Nanobody designs against a bacterial MoaD/ThiS family protein

The target, a MoaD/ThiS family protein: MNASAKIQLKLYATLRKFLPDDCDELDIEPGSSVSDILKQLGIPDNEAKLIFIDGKKGAIDTILKGGERLGVFPPVGGG

The starting nanobody, numbered sequentially along its chain: QVQLVESGGGLVQAGGSLRLSCAASGSTLIIEAMGWYRQAPGKQRELVAVIIDEGLTSYADSVEGRSTISSDNAKNTVYLQLSSLKPEDTAVYYCNANLYDPDDPYETYDYWGQGTQVTVSS

This is the structural model for those sequences.
Amino acid sequence: MNASAKIQLKLYATLRKFLPDDCDELDIEPGSSVSDILKQLGIPDNEAKLIFIDGKKGAIDTILKGGERLGVFPPVGGG
Amino acid sequence: QVQLVESGGGLVQAGGSLRLSCAASGSTLIIEAMGWYRQAPGKQRELVAVIIDEGLTSYADSVEGRSTISSDNAKNTVYLQLSSLKPEDTAVYYCNANLYDPDDPYETYDYWGQGTQVTVSS
Repeated sequence: MNASAKIQLKLYATLRKFLPDDCDELDIEPGSSVSDILKQLGIPDNEAKLIFIDGKKGAIDTILKGGERLGVFPPVGGG
Repeated sequence: QVQLVESGGGLVQAGGSLRLSCAASGSTLIIEAMGWYRQAPGKQRELVAVIIDEGLTSYADSVEGRSTISSDNAKNTVYLQLSSLKPEDTAVYYCNANLYDPDDPYETYDYWGQGTQVTVSS
């Protein structure tokens, strides 16, 4: 098995239900995109409205290498 | 539960400024994020600005560079300063808060204010 990379994961609001127990040191494949990580968590891409990486705005296609803080905020469901 | 009270809306001329306020009250829940959304007639509600519990902010492209969201955590209040206002900014502005229960952090709550009208005349 290749060496895994670890990130901190924070999911906000309604996304908290997808938060894994190991969120403070979530294993990812090195070079995963945010989209790949959302798939790993079972979160559809359209549920990720705002993406923060190390306290800065990120995108769904941003590549992570390990050591980052990833935050995901959902679409607001005011309809 | 939680009450969100918006203030600061009104009629303003194009090029002017407004400061919107939203105060949250009546809860022991922890505020995780607060933000402002707006809905113009015939359009879908859209995000204007959000501030999350780490102080991180995000803005819609339409207001970036001419808006500032800030918070006063001691008063559970969030502010939206809008400047260089345009007629396109005319909308009802809604405060939103996302909260969680400190005794059960997976229980989350989403509250909305009743809205404050902002009208920008040319």

All structures and effects on binding were computed by a prediction model rather than measured.

Design 1. E32L/N98E/Y100R began in CDR1, where E32 lay against target Y12, hydrogen-bonded to the A13 backbone and formed a salt bridge with R16. In CDR3, N98 touched target A13 and Y100 touched R16. I'd call this set a predicted loser for binding. No reliable complex emerged, perhaps because it removed an acid from beside target R16 while adding a like charge.

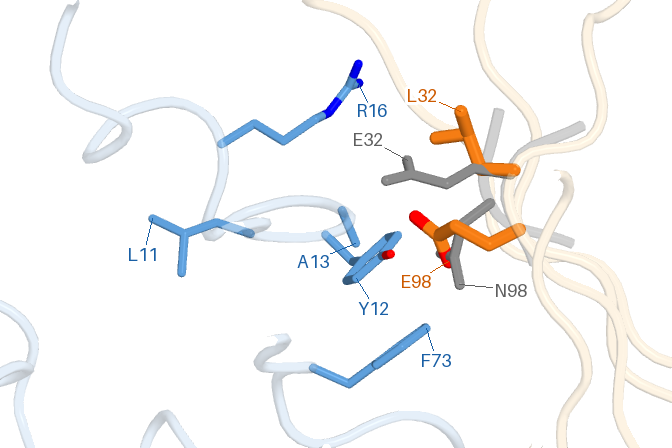
E32L and N98E near target Y12, A13 and R16, with old side chains gray, new ones orange and target residues blue. Dashes in these pictures mark polar contacts in a single prediction; the text goes by what most predictions agree on, which may be fewer bonds.

Design 2. E32A/N98F/P105D replaced E32 and N98 again, plus CDR3's P105, whose backbone hydrogen-bonded to target R16. Had it gone ahead, the starting design would have remained the better predicted binder. The model could not place this variant with confidence. Alanine cannot form a salt bridge, though any of the replacements could have mattered.

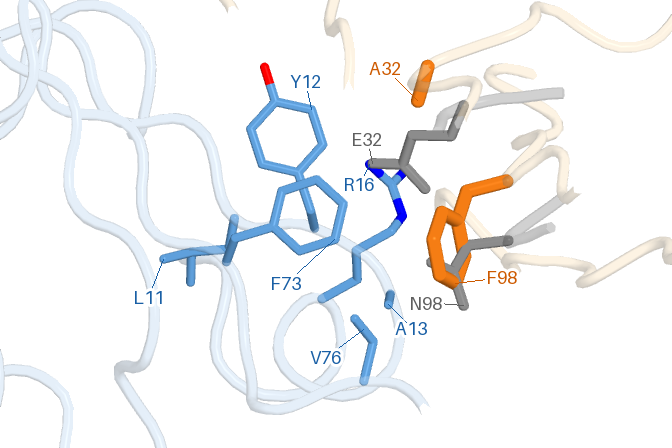
E32A and N98F near target Y12, A13, R16 and F73.

Design 3. T28S/E32D/I52L changed CDR1's T28, which had no consistent contact, the salt-bridging E32, and CDR2's I52, which sat against target Y12, F52 and F73. The variant seemed, by prediction, to bind more strongly than the start, and became the current lead. D32 and L52 kept their predecessors' partners, S28 stayed uninvolved, and binder Y106 gained a hydrogen bond to the target L19 backbone. Keeping the chemistry while adjusting shape may have improved the fit.

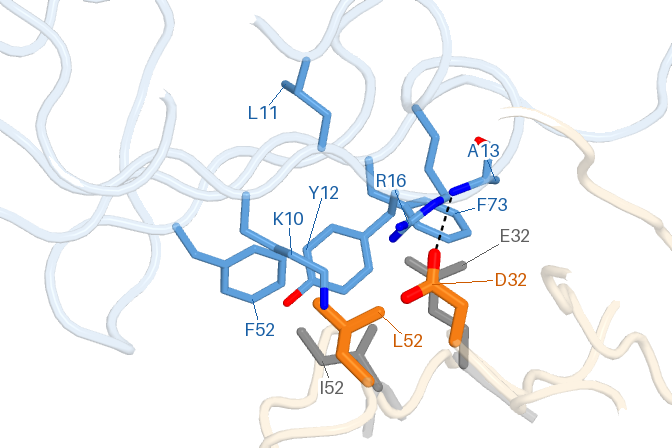
E32D and I52L with target Y12, A13, R16, F52 and F73.

Design 4. A33L/N98L replaced CDR1's A33, which grazed target F73, and N98, which rested on target A13. With these, the nanobody ranked below the current lead in predicted binding. Its docking was uncertain, and I suspect the leucines were a poor steric fit.

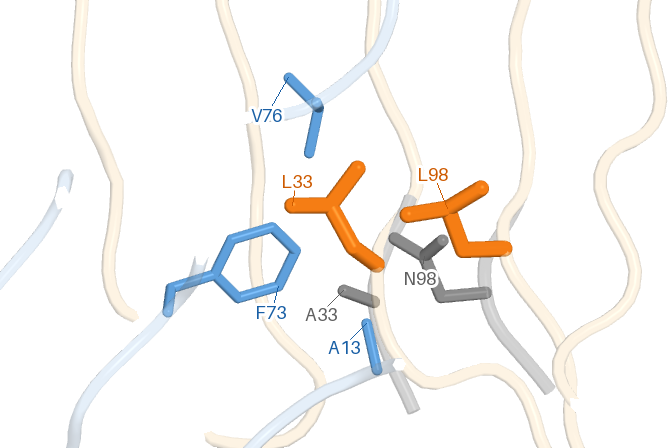
A33L and N98L near target A13, F73 and V76.

Design 5. D32F/S58F put rings in place of D32, the partner of target Y12, A13 and R16, and CDR2's S58, which touched target L50 and F52. Assuming both replacements, the complex was expected to be far less stable. No trustworthy pose was found. Losing the acid and crowding the site at 58 were both plausible causes.

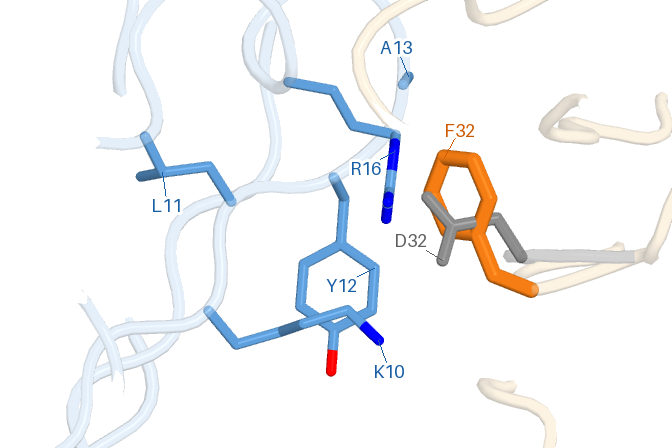
D32F near target Y12, A13 and R16, overlaid on the earlier design's pose.

Design 6. A33V/V50P/T57P changed A33 and CDR2's V50, both by target F73, and T57, which brushed target F52. I'd call it a heavy loser for predicted binding. The binding mode was unresolved. Prolines restrict the backbone and lack its amide hydrogen, so they may have distorted CDR2, although V33 could also have contributed.

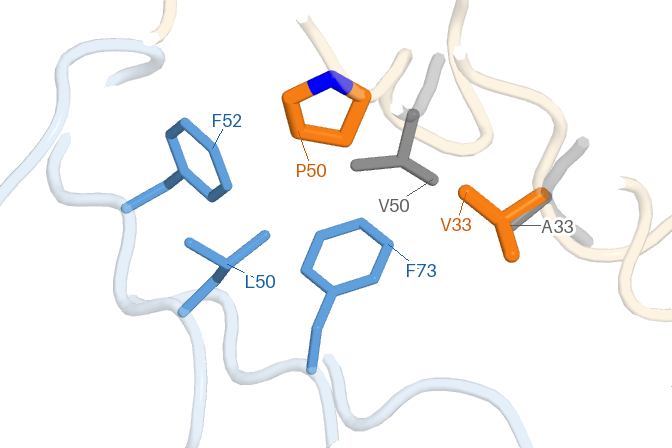
A33V and V50P near target L50, F52 and F73.

Design 7. S58N alone replaced the serine lying against target L50 and F52. Had it been adopted, the current lead would have been the better modelled binder. N58 only skimmed target L50, F52 and K57, suggesting that the larger amide settled less well on this hydrophobic patch.

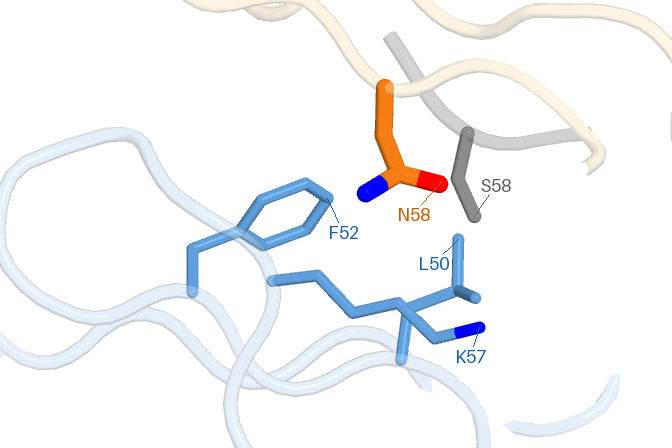
S58N with target L50, F52 and K57.

Design 8. D32F/L52I removed the acid facing target R16 and restored isoleucine where L52 met target Y12, F52 and F73. It seemed from the prediction that this variant bound less strongly than the current lead. It had no dependable pose. Isoleucine had made those same contacts at the start, so F32 was the likelier cause.

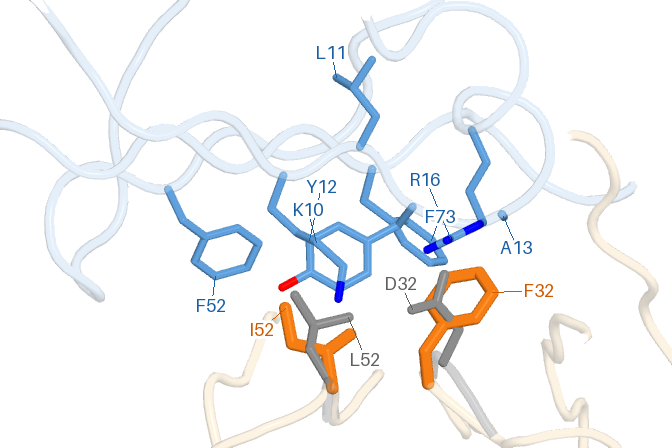
D32F and L52I near target Y12, R16, F52 and F73, overlaid on the earlier design's pose.

Design 9. A33S/L99Y/Y106R changed A33, at the edge of target F73, and two CDR3 residues: L99, without a steady contact, and Y106, hydrogen-bonded to the target L19 backbone. With these, predicted binding ranked above the current lead, and all were carried forward. R106 kept that bond, lay along target R16, K17 and L19, and formed a salt bridge with D21. S33 still only grazed F73 and Y99 made no lasting contact, so the long, positive arginine was the most plausible contributor, though it was not tested alone.

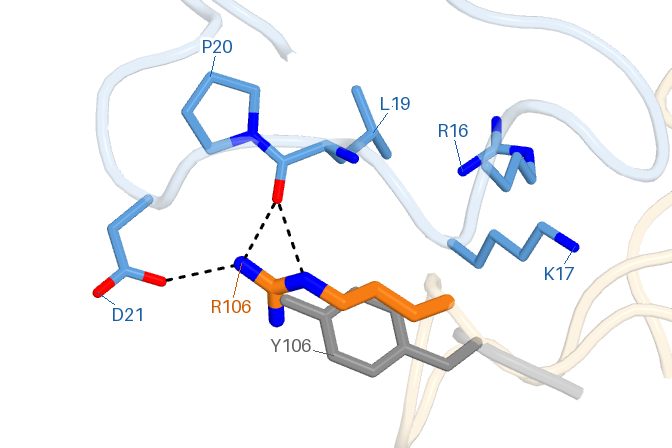
Y106R with target R16, K17, L19 and D21.

Design 10. E54D shortened a CDR2 acid that formed a salt bridge with target R69. Assuming this replacement, the modelled complex was more stable, and it became the current lead. D54 kept the bridge while also touching and hydrogen-bonding to target Y12. One less methylene apparently positioned the carboxylate to serve both partners.

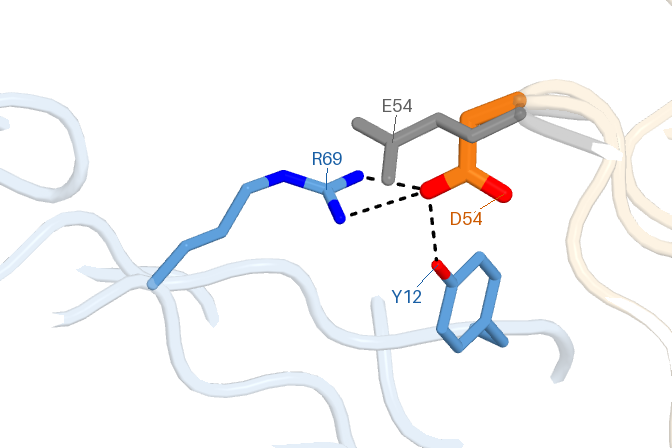
E54D with target Y12 and R69.

Design 11. D32G/S33Y/Y100R replaced D32 and Y100, both partners of target R16, and S33, which lightly touched target A13 and F73. I'd call it a big loser in predicted binding. The model settled on no convincing arrangement. A lost salt bridge, bulk at 33 and repulsion from target R16 could each have hurt.

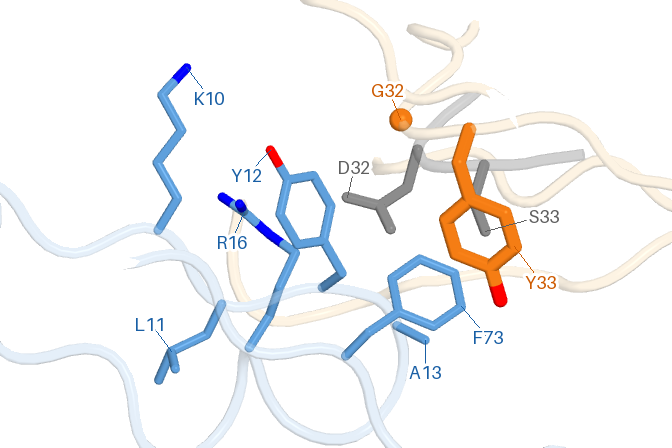
D32G and S33Y near target Y12, A13, R16 and F73.

Design 12. D32I/S58R/R106K changed the residues paired with target R16, L50 and D21, respectively. Had it gone ahead, the current lead would have been much the better binder by prediction. No credible pose came back. Lysine preserved the charge at 106, so I'd first suspect the missing acid at 32 or the long arginine at 58.

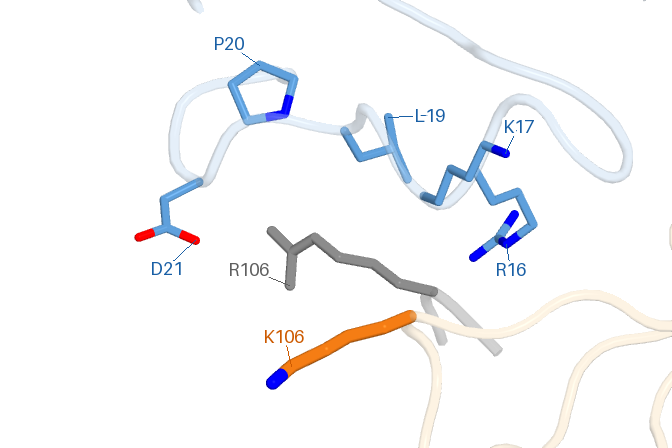
R106K near target R16, L19 and D21, overlaid on the earlier design's pose.

Design 13. D32Y/D54T/R106G replaced residues that formed salt bridges with target R16, R69 and D21, respectively. The variant seemed to bind far less strongly than the current lead in the prediction. Its placement was uncertain, probably because none of the new side chains could supply the missing charges.

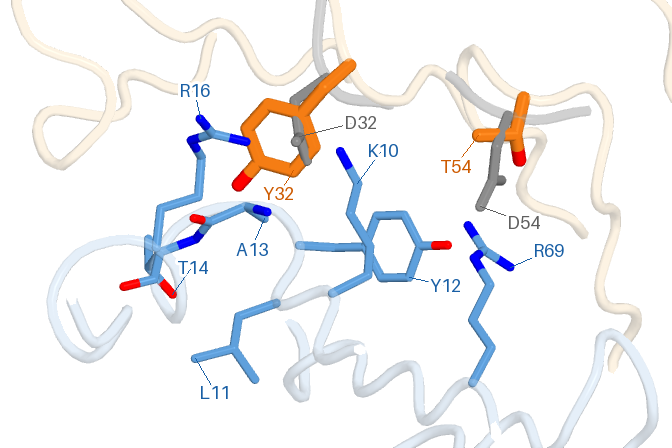
D32Y and D54T near target Y12, R16 and R69, overlaid on the earlier design's pose.

Design 14. S33V alone changed the serine brushing target A13 and F73. With it, predicted binding ranked far below the current lead. V33 pressed against target F73, but binder D54 lost both its packing and its hydrogen bond with target Y12. The branched side chain may have pushed the neighboring loops out of place, consistent with only alanine and serine faring well here.

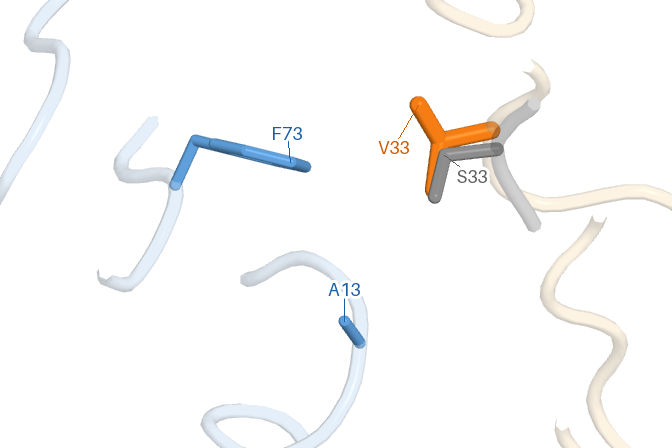
S33V with target A13 and F73.

Design 15. L52S/L56R/N98K replaced L52, against target Y12, F52 and F73, CDR2's L56, against target F52 and G55, and N98, against target A13. Assuming these replacements, the computed complex was much less stable. No clear pose remained. Swapping leucines for polar residues probably left the target's aromatic patch poorly covered, though K98 may have added to the loss.

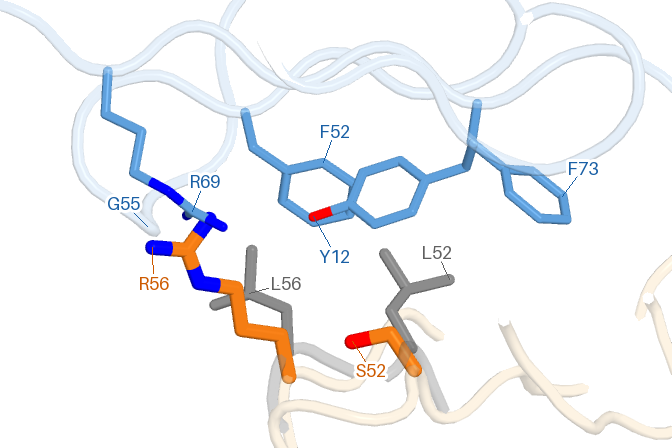
L52S and L56R near target Y12, F52, G55 and F73, overlaid on the earlier design's pose.

Design 16. D54Y/S58V/R106Y changed D54, the partner of target Y12 and R69, S58, on target L50, and R106, bridged to target D21. I'd call it a loser by a wide predicted margin. The model could not dock it reliably. Tyrosine at 106 had been workable earlier, but this set gave up both salt bridges and added branching at 58.

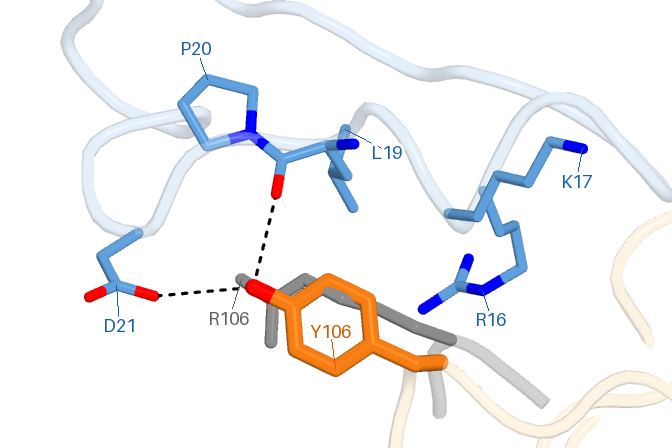
R106Y near target R16, L19 and D21.

Design 17. M34R/E107V replaced a CDR1 and a CDR3 residue, neither in steady contact with the target. If it went ahead, the current lead was predicted to be outperformed, and so it took over. Neither new residue made a lasting contact either. Elsewhere, binder D53 gained a salt bridge with target R16, while R106 left target K17 and T108 left target A13. The effect was presumably indirect, and the contacts did not reveal which replacement mattered.

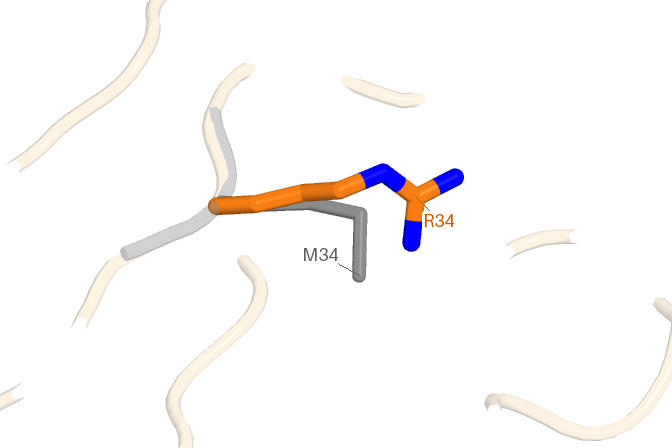
M34R, with no target residue near enough to be drawn.

Design 18. Y100D/P105Y/T108I changed CDR3 residues around target R16, which Y100 and T108 leaned on and the P105 backbone hydrogen-bonded to. It seemed that predicted binding was far weaker than the current lead's. D100 formed a salt bridge with target R16, Y105 kept the backbone bond and reached L19 and D21, and I108 touched A13 and R16. Binder D61 also paired with target K57, and R106 regained K17. However, binder D53 lost target R16 and D54 lost Y12, so the gains may have come at the expense of CDR2's fit.

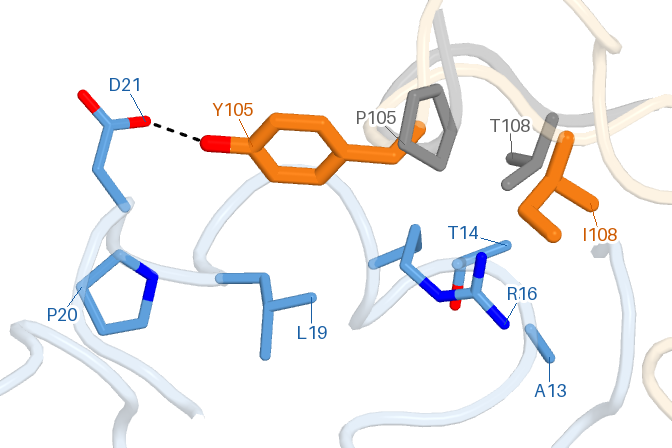
P105Y and T108I with target A13, R16, L19 and D21.

Design 19. S33D/L56V/S58N replaced S33, near target A13 and F73, L56, on target F52 and G55, and S58, on target L50. With these, the nanobody ranked far below the current lead in modelled binding. D33 touched target Y12 and F73, V56 kept the leucine's partners, and N58 met L50 and F52. Binder D32 added a salt bridge to target K10 and D53 a hydrogen bond to Y12, but the D53 bridge to R16 and the D54 contacts with Y12 disappeared. As in design 14, enlarging position 33 may have disturbed this network, and N58 had already fared poorly alone.

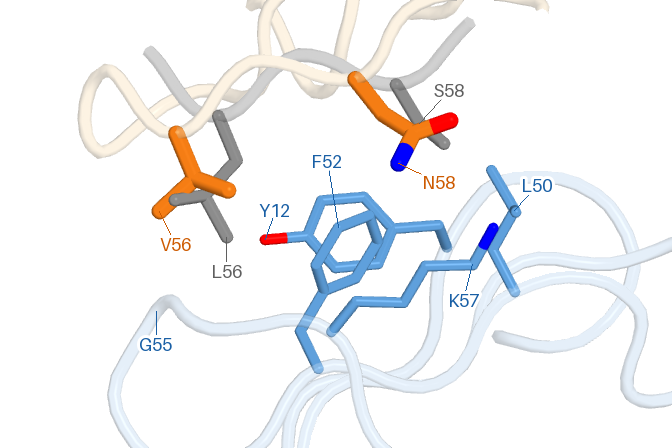
L56V and S58N with target L50, F52 and G55.

The best overall was design 17, carrying T28S/E32D/A33S/M34R/I52L/E54D/L99Y/Y106R/E107V. It was predicted to bind far better than the start, with a confidently modelled interface.

Its sequence: QVQLVESGGGLVQAGGSLRLSCAASGSSLIIDSRGWYRQAPGKQRELVAVILDDGLTSYADSVEGRSTISSDNAKNTVYLQLSSLKPEDTAVYYCNANYYDPDDPRVTYDYWGQGTQVTVSS

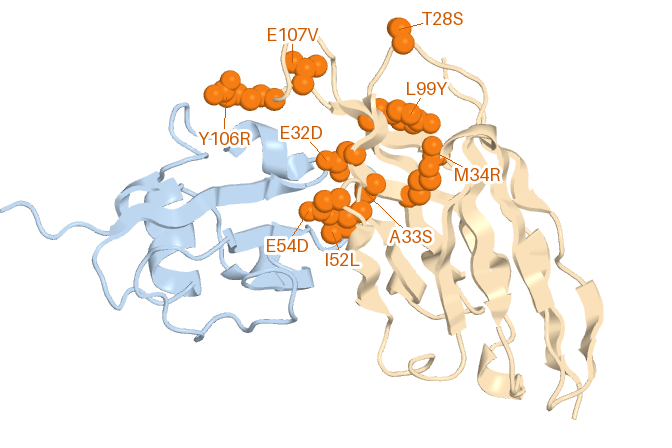
The whole final complex, with the target pale blue, the binder pale orange and side chains that differ from the start as orange spheres.

For this target, the predictions favored well-placed charges around a hydrophobic center. On the binder, that meant aspartate at 32 for target Y12, A13 and R16, at 53 for K10 and R16, and at 54 for Y12 and R69, plus arginine at 106 for the L19 backbone and D21. Binder V50, L52 and L56 covered the target's aromatic patch of Y12, F52 and F73, with a small serine at 58 beside target L50. In CDR3, N98 rested on target A13 while Y100, P105 and T108 surrounded R16. Framework Y37 and W112 met target V76, and framework L47 met target L50.

The predictions argued against anything larger than serine at 33 or 58. They also disfavored removing the acid at 32, replacing N98 or Y100, and putting prolines or polar residues in place of CDR2's hydrophobic ones, although those replacements were only tried in combinations. Extra contacts alone were no guide, as each variant that gained some while losing the link between binder D54 and target Y12 was predicted to bind far worse.